# Designing a minibinder for purine nucleoside phosphorylase

The target is purine nucleoside phosphorylase from Magnetofaba australis, or possibly one domain of it.

Target sequence: MTADCLPIVMVDPTAQVAGAAHAGWRGALSGVGERCIEAMEALGAQRQRIIAVLGPCIHQQAYEVDDDFRARFLLEDSDSASAFVQSGDNRPRFDLPGYTAMRLRRFGVAPPNLFDVGICTYTNARDFFSHRFATHHNAAPCGRQWSGIVLQP

Starting binder sequence: SHATAEIEAGIDKDNILDIKIKVSEKRVGLIIINKILEFLEDEGFEYRFVVGKLKKDGSVIILVSVEHDSREELREAKDEIIKITEDTVKNN

In silico complex, binder last:
Amino acid sequence: MTADCLPIVMVDPTAQVAGAAHAGWRGALSGVGERCIEAMEALGAQRQRIIAVLGPCIHQQAYEVDDDFRARFLLEDSDSASAFVQSGDNRPRFDLPGYTAMRLRRFGVAPPNLFDVGICTYTNARDFFSHRFATHHNAAPCGRQWSGIVLQP
Amino acid sequence: SHATAEIEAGIDKDNILDIKIKVSEKRVGLIIINKILEFLEDEGFEYRFVVGKLKKDGSVIILVSVEHDSREELREAKDEIIKITEDTVKNN
Repeated sequence: MTADCLPIVMVDPTAQVAGAAHAGWRGALSGVGERCIEAMEALGAQRQRIIAVLGPCIHQQAYEVDDDFRARFLLEDSDSASAFVQSGDNRPRFDLPGYTAMRLRRFGVAPPNLFDVGICTYTNARDFFSHRFATHHNAAPCGRQWSGIVLQP
Repeated sequence: SHATAEIEAGIDKDNILDIKIKVSEKRVGLIIINKILEFLEDEGFEYRFVVGKLKKDGSVIILVSVEHDSREELREAKDEIIKITEDTVKNN
């Protein structure tokens, strides 16, 4: 899993449907989370029941971008303004997990069902790419654990 | 093993690979799921992956979507996912 990708794990336990997405800034802007939800709904899920977990990724304090990047986001999604901060003449910084969370809530994931592990892989990259990190947080890097749960009898 | 799998796959004009796999047996479906996810994560693809059971017969449905700027990378991913599925059915 690269530092610039965000793993998203989703489940509708009532419908027994699981979804996973791995997306960087392109996928976040293009709506990969929304498309994952739509695919889950095609199998009987309902977005109001979906439980979503955002895994480790690069966080805003480490995610420097340029003005063209910010301009592209604002052009394509005016609600993306809140995902950027800039101090003085410094480069803007992008909030990938915050933007993703905003998109999922806007699309209908209930706020109490949306969880973010809050771990920045860039500032702690060695330990957070290891098997130990995945085991310690009891979070799958993808939807494998959730897929096994939803396929139970 | 008498498991069967049906595969539909295509790459569209917007460089999105979509694959649908229907697997007749849950155990074989779980093996396929695990191998596909391992492949996608090892290669670092941006992807969507959805799994469910059909109510009428209990078949496992796997929906995979992969985005990449290179159509060659998408063709290779398609071929590998198909190979994973077919090999798993054959060997289990």

Every structure and outcome here is computed, and none has been checked by experiment.

## Step 1: E41I/F49M

Would we expect E41I/F49M to bind less well than the starting binder, our parent sequence? No, comparable binding is predicted, so the parent stays. The binder's helix residue 41 loses its contact with target H22. Strand residue 49 keeps its backbone hydrogen bond to target A20, a bond methionine can make as well as phenylalanine.

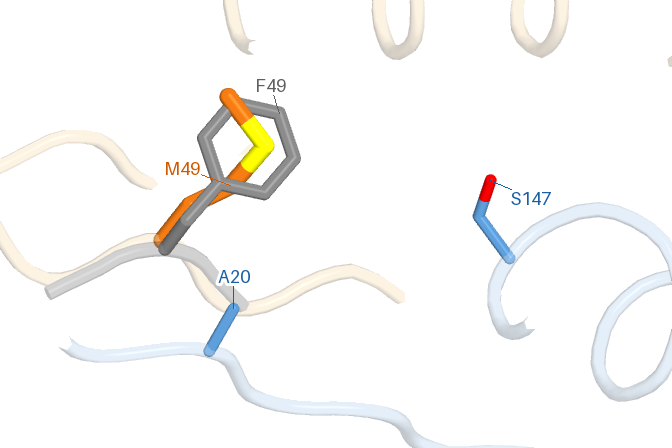
F49M with target A20 and S147; in close-ups, old side chains are gray, new ones orange and target residues blue. Only one of the repeated predictions is pictured each time, with dashes for its possible hydrogen bonds; only those that persist from model to model count as bonds in the text.

## Step 2: N34Y/I61M

Does N34Y/I61M reduce predicted affinity? Yes, and the pair is dropped. Binder helix residue 34 still lies against target R144, and strand residue 61 against target L43, so the contacts leave the decline unexplained.

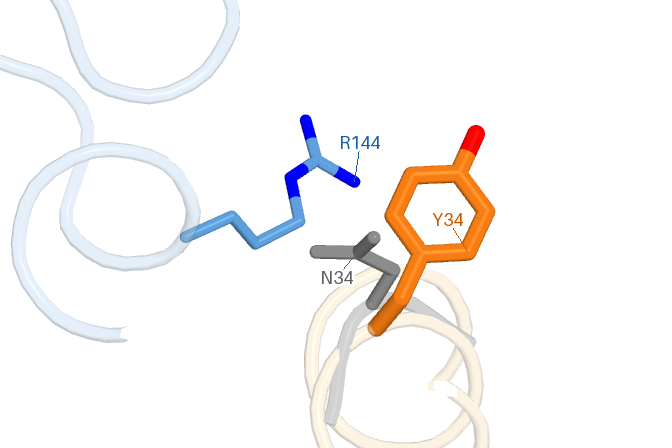
N34Y with target R144.

## Step 3: K26Y/V51H

Does K26Y/V51H compromise modelled binding? Yes, severely, and no reliable placement emerges. In the parent sequence, which we keep, helix residue K26 hydrogen-bonds to the backbone of target L151, while strand residue V51 pairs with target A18 and touches S147 and L151. Losing lysine's bond or crowding valine's site with a polar ring could be responsible.

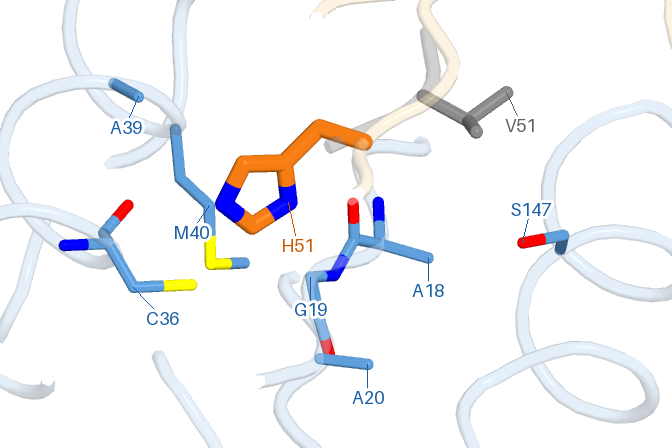
V51H, laid onto the earlier pose, with target A18, G19, A20 and S147.

## Step 4: E25K/R48Y

Would E25K/R48Y be preferred for engaging the target? Yes, it is predicted to bind far better and becomes the parent sequence. Binder loop residue 25 has no lasting contact before or after. On the strand, R48 lay against target V32, R35 and C36, putting positive charge beside positive charge. Y48 keeps those neighbors and adds A21 and A39. Relieving repulsion while filling a largely nonpolar pocket is the likely explanation, though the substitutions are not separated.

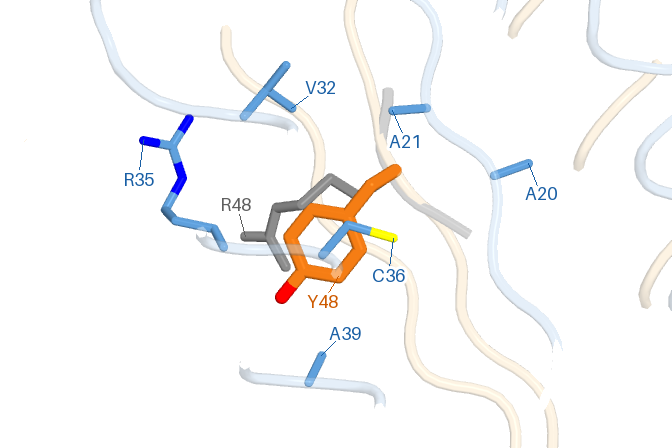
R48Y with target A21, V32, R35, C36 and A39.

## Step 5: F45L/Y48R

Up, down or flat: where does F45L/Y48R send predicted binding? Sharply down, so the parent stands. Binder loop residue 45 only grazes target H22 either way. Arginine at 48 gives up target A21 and A39 and again faces R35. Since K25 is still present, this strengthens the case that tyrosine drove the previous gain.

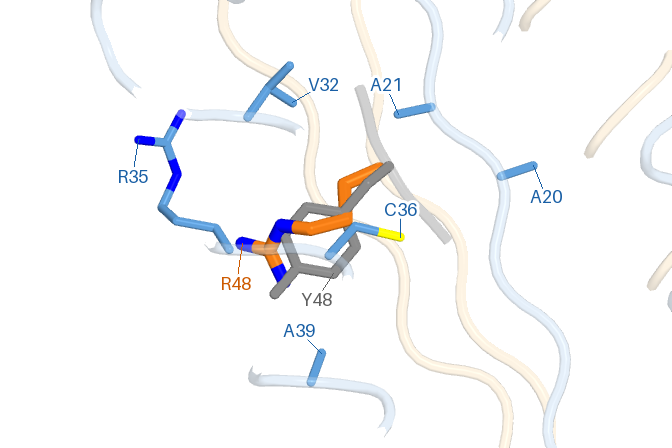
Y48R with target A21, V32, R35, C36 and A39.

## Step 6: L37F/E38F

Does L37F/E38F make the modelled association less stable? No, stability is about the same, and neither is kept. On the binder's helix, F37 reaches target A20, C142, G143 and W146 where leucine had no persistent partner; residue 38 stays uninvolved. The pose moves, however, and binder E46 and E67 lose hydrogen bonds to target G24 and S30, perhaps offsetting the new packing.

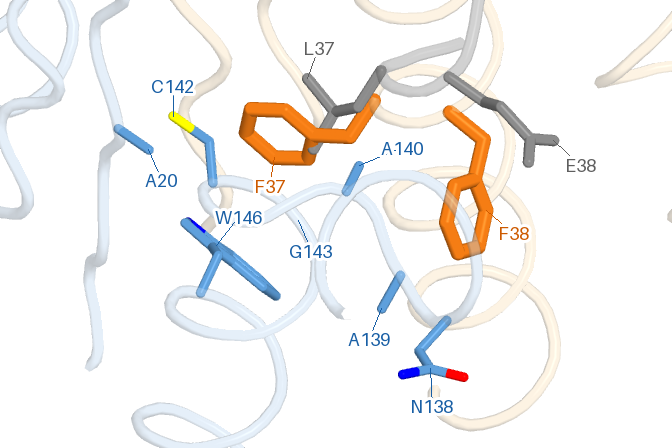
L37F/E38F with target A20, C142, G143 and W146.

## Step 7: E41N/V50F

Should we anticipate weaker binding from E41N/V50F? Yes, that is the prediction, and we keep the parent. Binder residue 41 holds no steady contact in either form. Strand residue V50 nestled against target A39, M40 and L43, whereas F50 instead pairs with the backbone of A20. The ring may be too large for valine's site: the binder shifts, and its E46 lets go of target A23, G24 and G27.

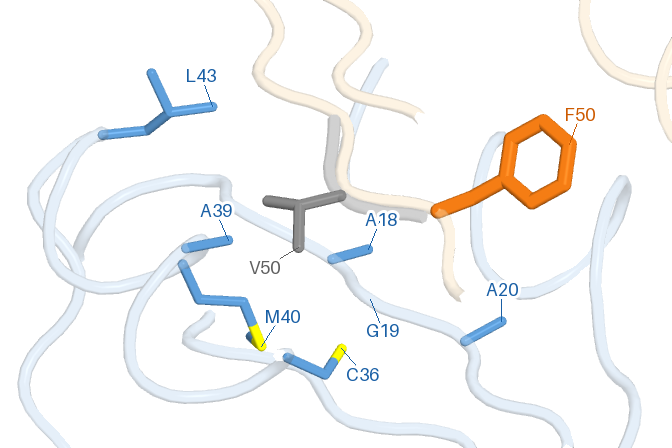
V50F with target A20, A39, M40 and L43.

## Step 8: E46F/V51I

Does E46F/V51I lower the computed affinity? Yes, so it is set aside. Binder I51 retains the backbone bond to target A18 and adds packing with A18 and L151. But loop residue E46 hydrogen-bonded to the backbone of target G24 and G27, and F46 merely brushes H22 in a shifted pose. Phenylalanine's side chain cannot replace those bonds, a plausible cost.

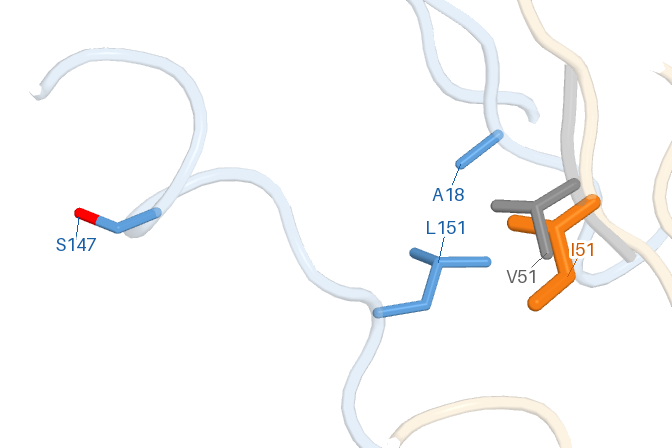
V51I with target A18, S147 and L151.

## Step 9: L37I/Y48F

Does L37I/Y48F impair predicted binding? No, it matches the parent, which stays. Binder residue 37 remains without a steady partner, and F48 meets the same target residues as tyrosine. The pocket appears to value the ring more than the hydroxyl.

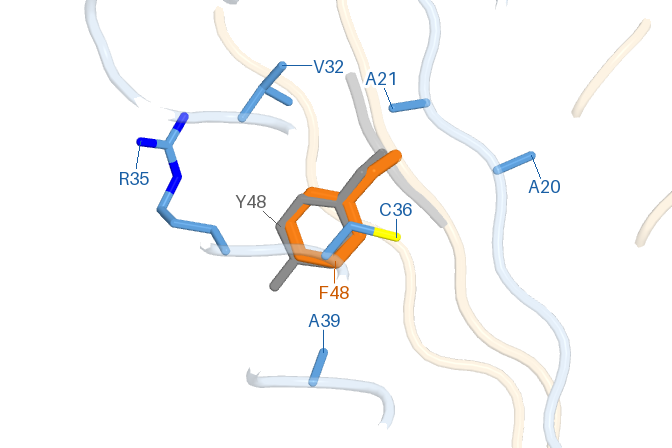
Y48F with target A21, V32, R35, C36 and A39.

## Step 10: N34D/Y47D

Would N34D/Y47D be favored over the parent sequence? Yes, it is predicted to bind better and becomes the new parent. Binder residue 34 has no stable contact either way. Loop residue Y47 paired with target H22; D47 instead hydrogen-bonds to the backbone of G24 and G27, taking over from E46. A short carboxylate suits exposed backbone NH groups and may anchor this loop better.

The strand also slides by one residue. Binder Y48, V50 and G52 now pair with target H22, A20 and A18, and F49 inherits the pocket beside R35.

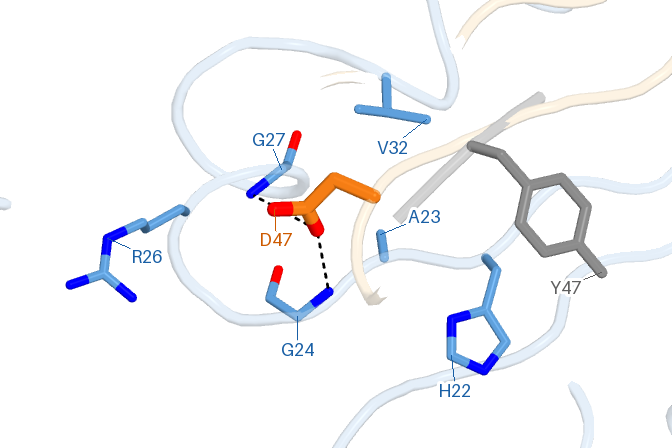
Y47D, with the old binder laid onto the new pose, beside target H22, A23, G24 and G27.

## Step 11: D34N/Y48W

Is predicted binding up, down or flat with D34N/Y48W? Flat, so the parent is retained. Binder N34 gains a hydrogen bond to target S147. W48 preserves tyrosine's pairing and packing with target H22 and also reaches A20. Tolerance of asparagine at 34 suggests that D47 mattered more in the previous step.

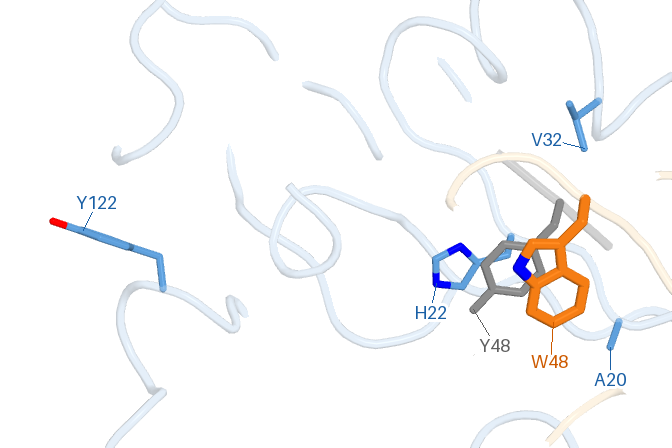
Y48W with target A20, H22, V32 and Y122.

## Step 12: D34E/G52I

Does D34E/G52I destabilize the predicted complex? No, it is about as stable, and the parent stays. Neither acid at binder position 34 engages the target steadily. I52 keeps glycine's backbone bond to target A18 and adds packing against A18, W146 and V150, so there seems to be room here, but little reward.

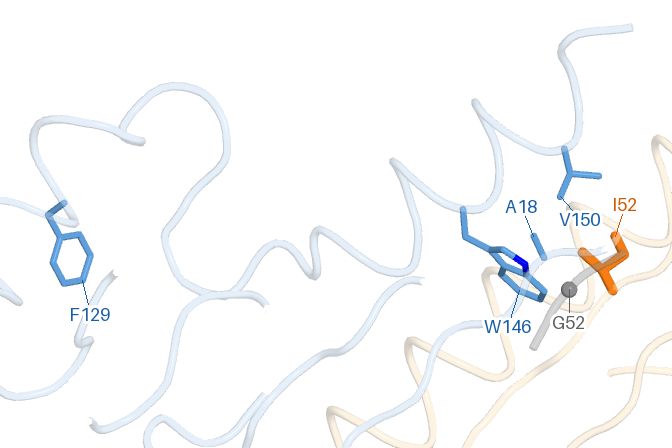
G52I with target A18, F129, W146 and V150.

## Step 13: L37V/V50L

Would we expect L37V/V50L to bind less well? No, similar binding is predicted, and the parent remains. Binder residue 37 trades target A20 for G143. Residue 50 keeps its backbone bond to A20, which probably explains why leucine serves as well as valine.

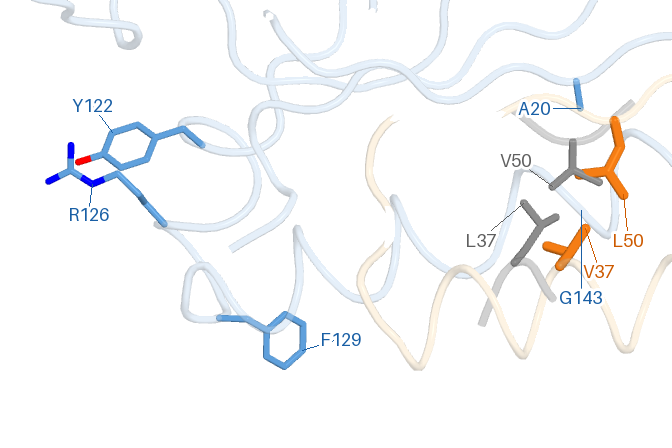
V50L/L37V with target A20, F129 and G143.

## Step 14: E46S/D47V

Does E46S/D47V reduce predicted affinity? Yes, and it is discarded. Binder E46 touched target C5 and bonded with H22 and A23, while S46 holds nothing consistently. V47 cannot make aspartate's bonds to target G24 and G27 and meets W146 instead. The pose changes and binder Y48 leaves H22, suggesting that this acidic loop holds the strand in place.

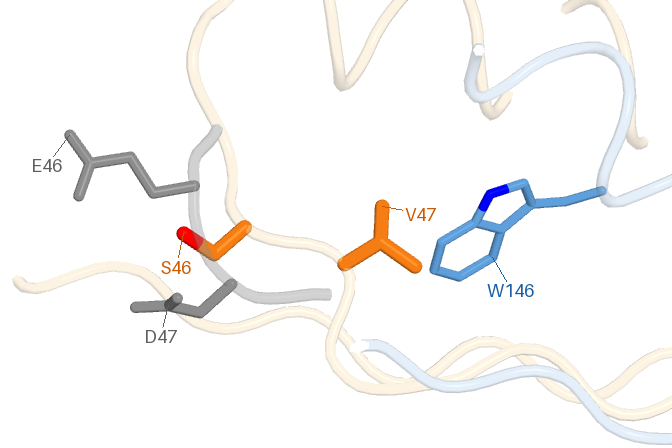
D47V/E46S, with the old binder laid onto the new pose, beside target W146.

## Step 15: L37W/G52I

Does L37W/G52I compromise computed binding? No, it equals the parent, which we keep. Binder W37 extends leucine's contact with target A20 to A21, H22 and C142, and I52 adds packing with A18 and W146. Meanwhile, binder E46 loses its backbone bond to target A23, and L54 leaves L151. The gains and losses may cancel.

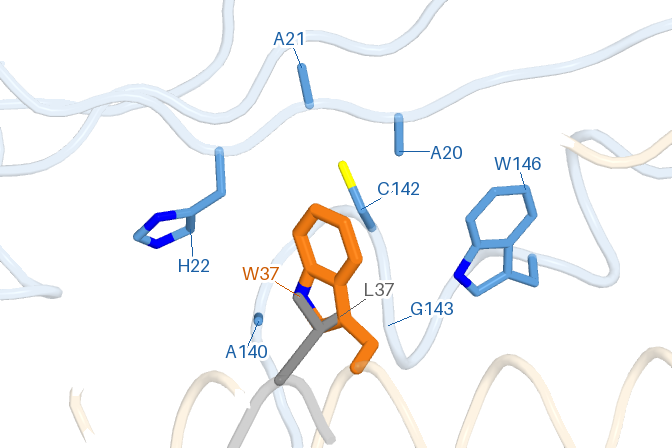
L37W with target A20, A21, H22 and C142.

## Step 16: G52A/K56D

Would G52A/K56D be preferred for engaging the target? No, neither it nor the parent is predicted to bind better, so nothing changes. Binder A52 preserves the backbone bond to target A18, and loop residue 56 has no regular partner with either charge.

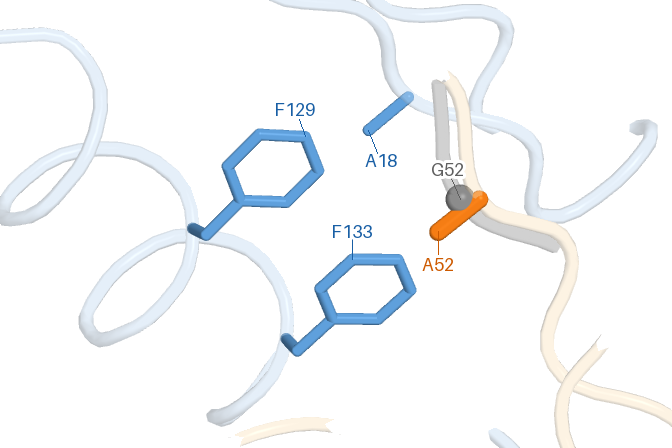
G52A with target A18, F129 and F133.

## What does this target want?

The best design comes from step 10 and carries E25K/N34D/Y47D/R48Y. It is predicted to bind far better than the start, with a confidently modelled interface.

Final binder sequence: SHATAEIEAGIDKDNILDIKIKVSKKRVGLIIIDKILEFLEDEGFEDYFVVGKLKKDGSVIILVSVEHDSREELREAKDEIIKITEDTVKNN

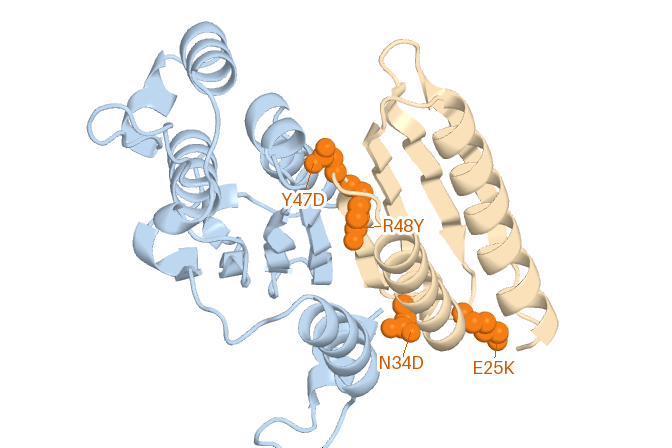
The final complex, with the target pale blue, the binder pale orange and side chains that differ from the start as orange spheres.

The predictions favor a binder strand whose residues 48, 50, 52 and 54 pair backbone to backbone with target H22, A20, A18 and Q16. In this alignment, tyrosine or tryptophan serves at 48, valine or leucine at 50, and glycine, alanine or isoleucine at 52.

They also favor an aromatic ring in the pocket of target A21, R35, C36 and A39, finally supplied by binder F49, and a carboxylate against the backbone of target G24 and G27, supplied by D47 with E46 alongside. Nonpolar binder V51, I61 and L63 cover the target's A39, M40 and L43 patch, while binder E67 forms a salt bridge with R35.

The modelled results argue against placing positive charge beside target R35, replacing the acid that grips G24 and G27 with a nonpolar residue, or combining K26Y with V51H. Extra bulk at binder positions 37 and 52 adds contacts without a predicted gain.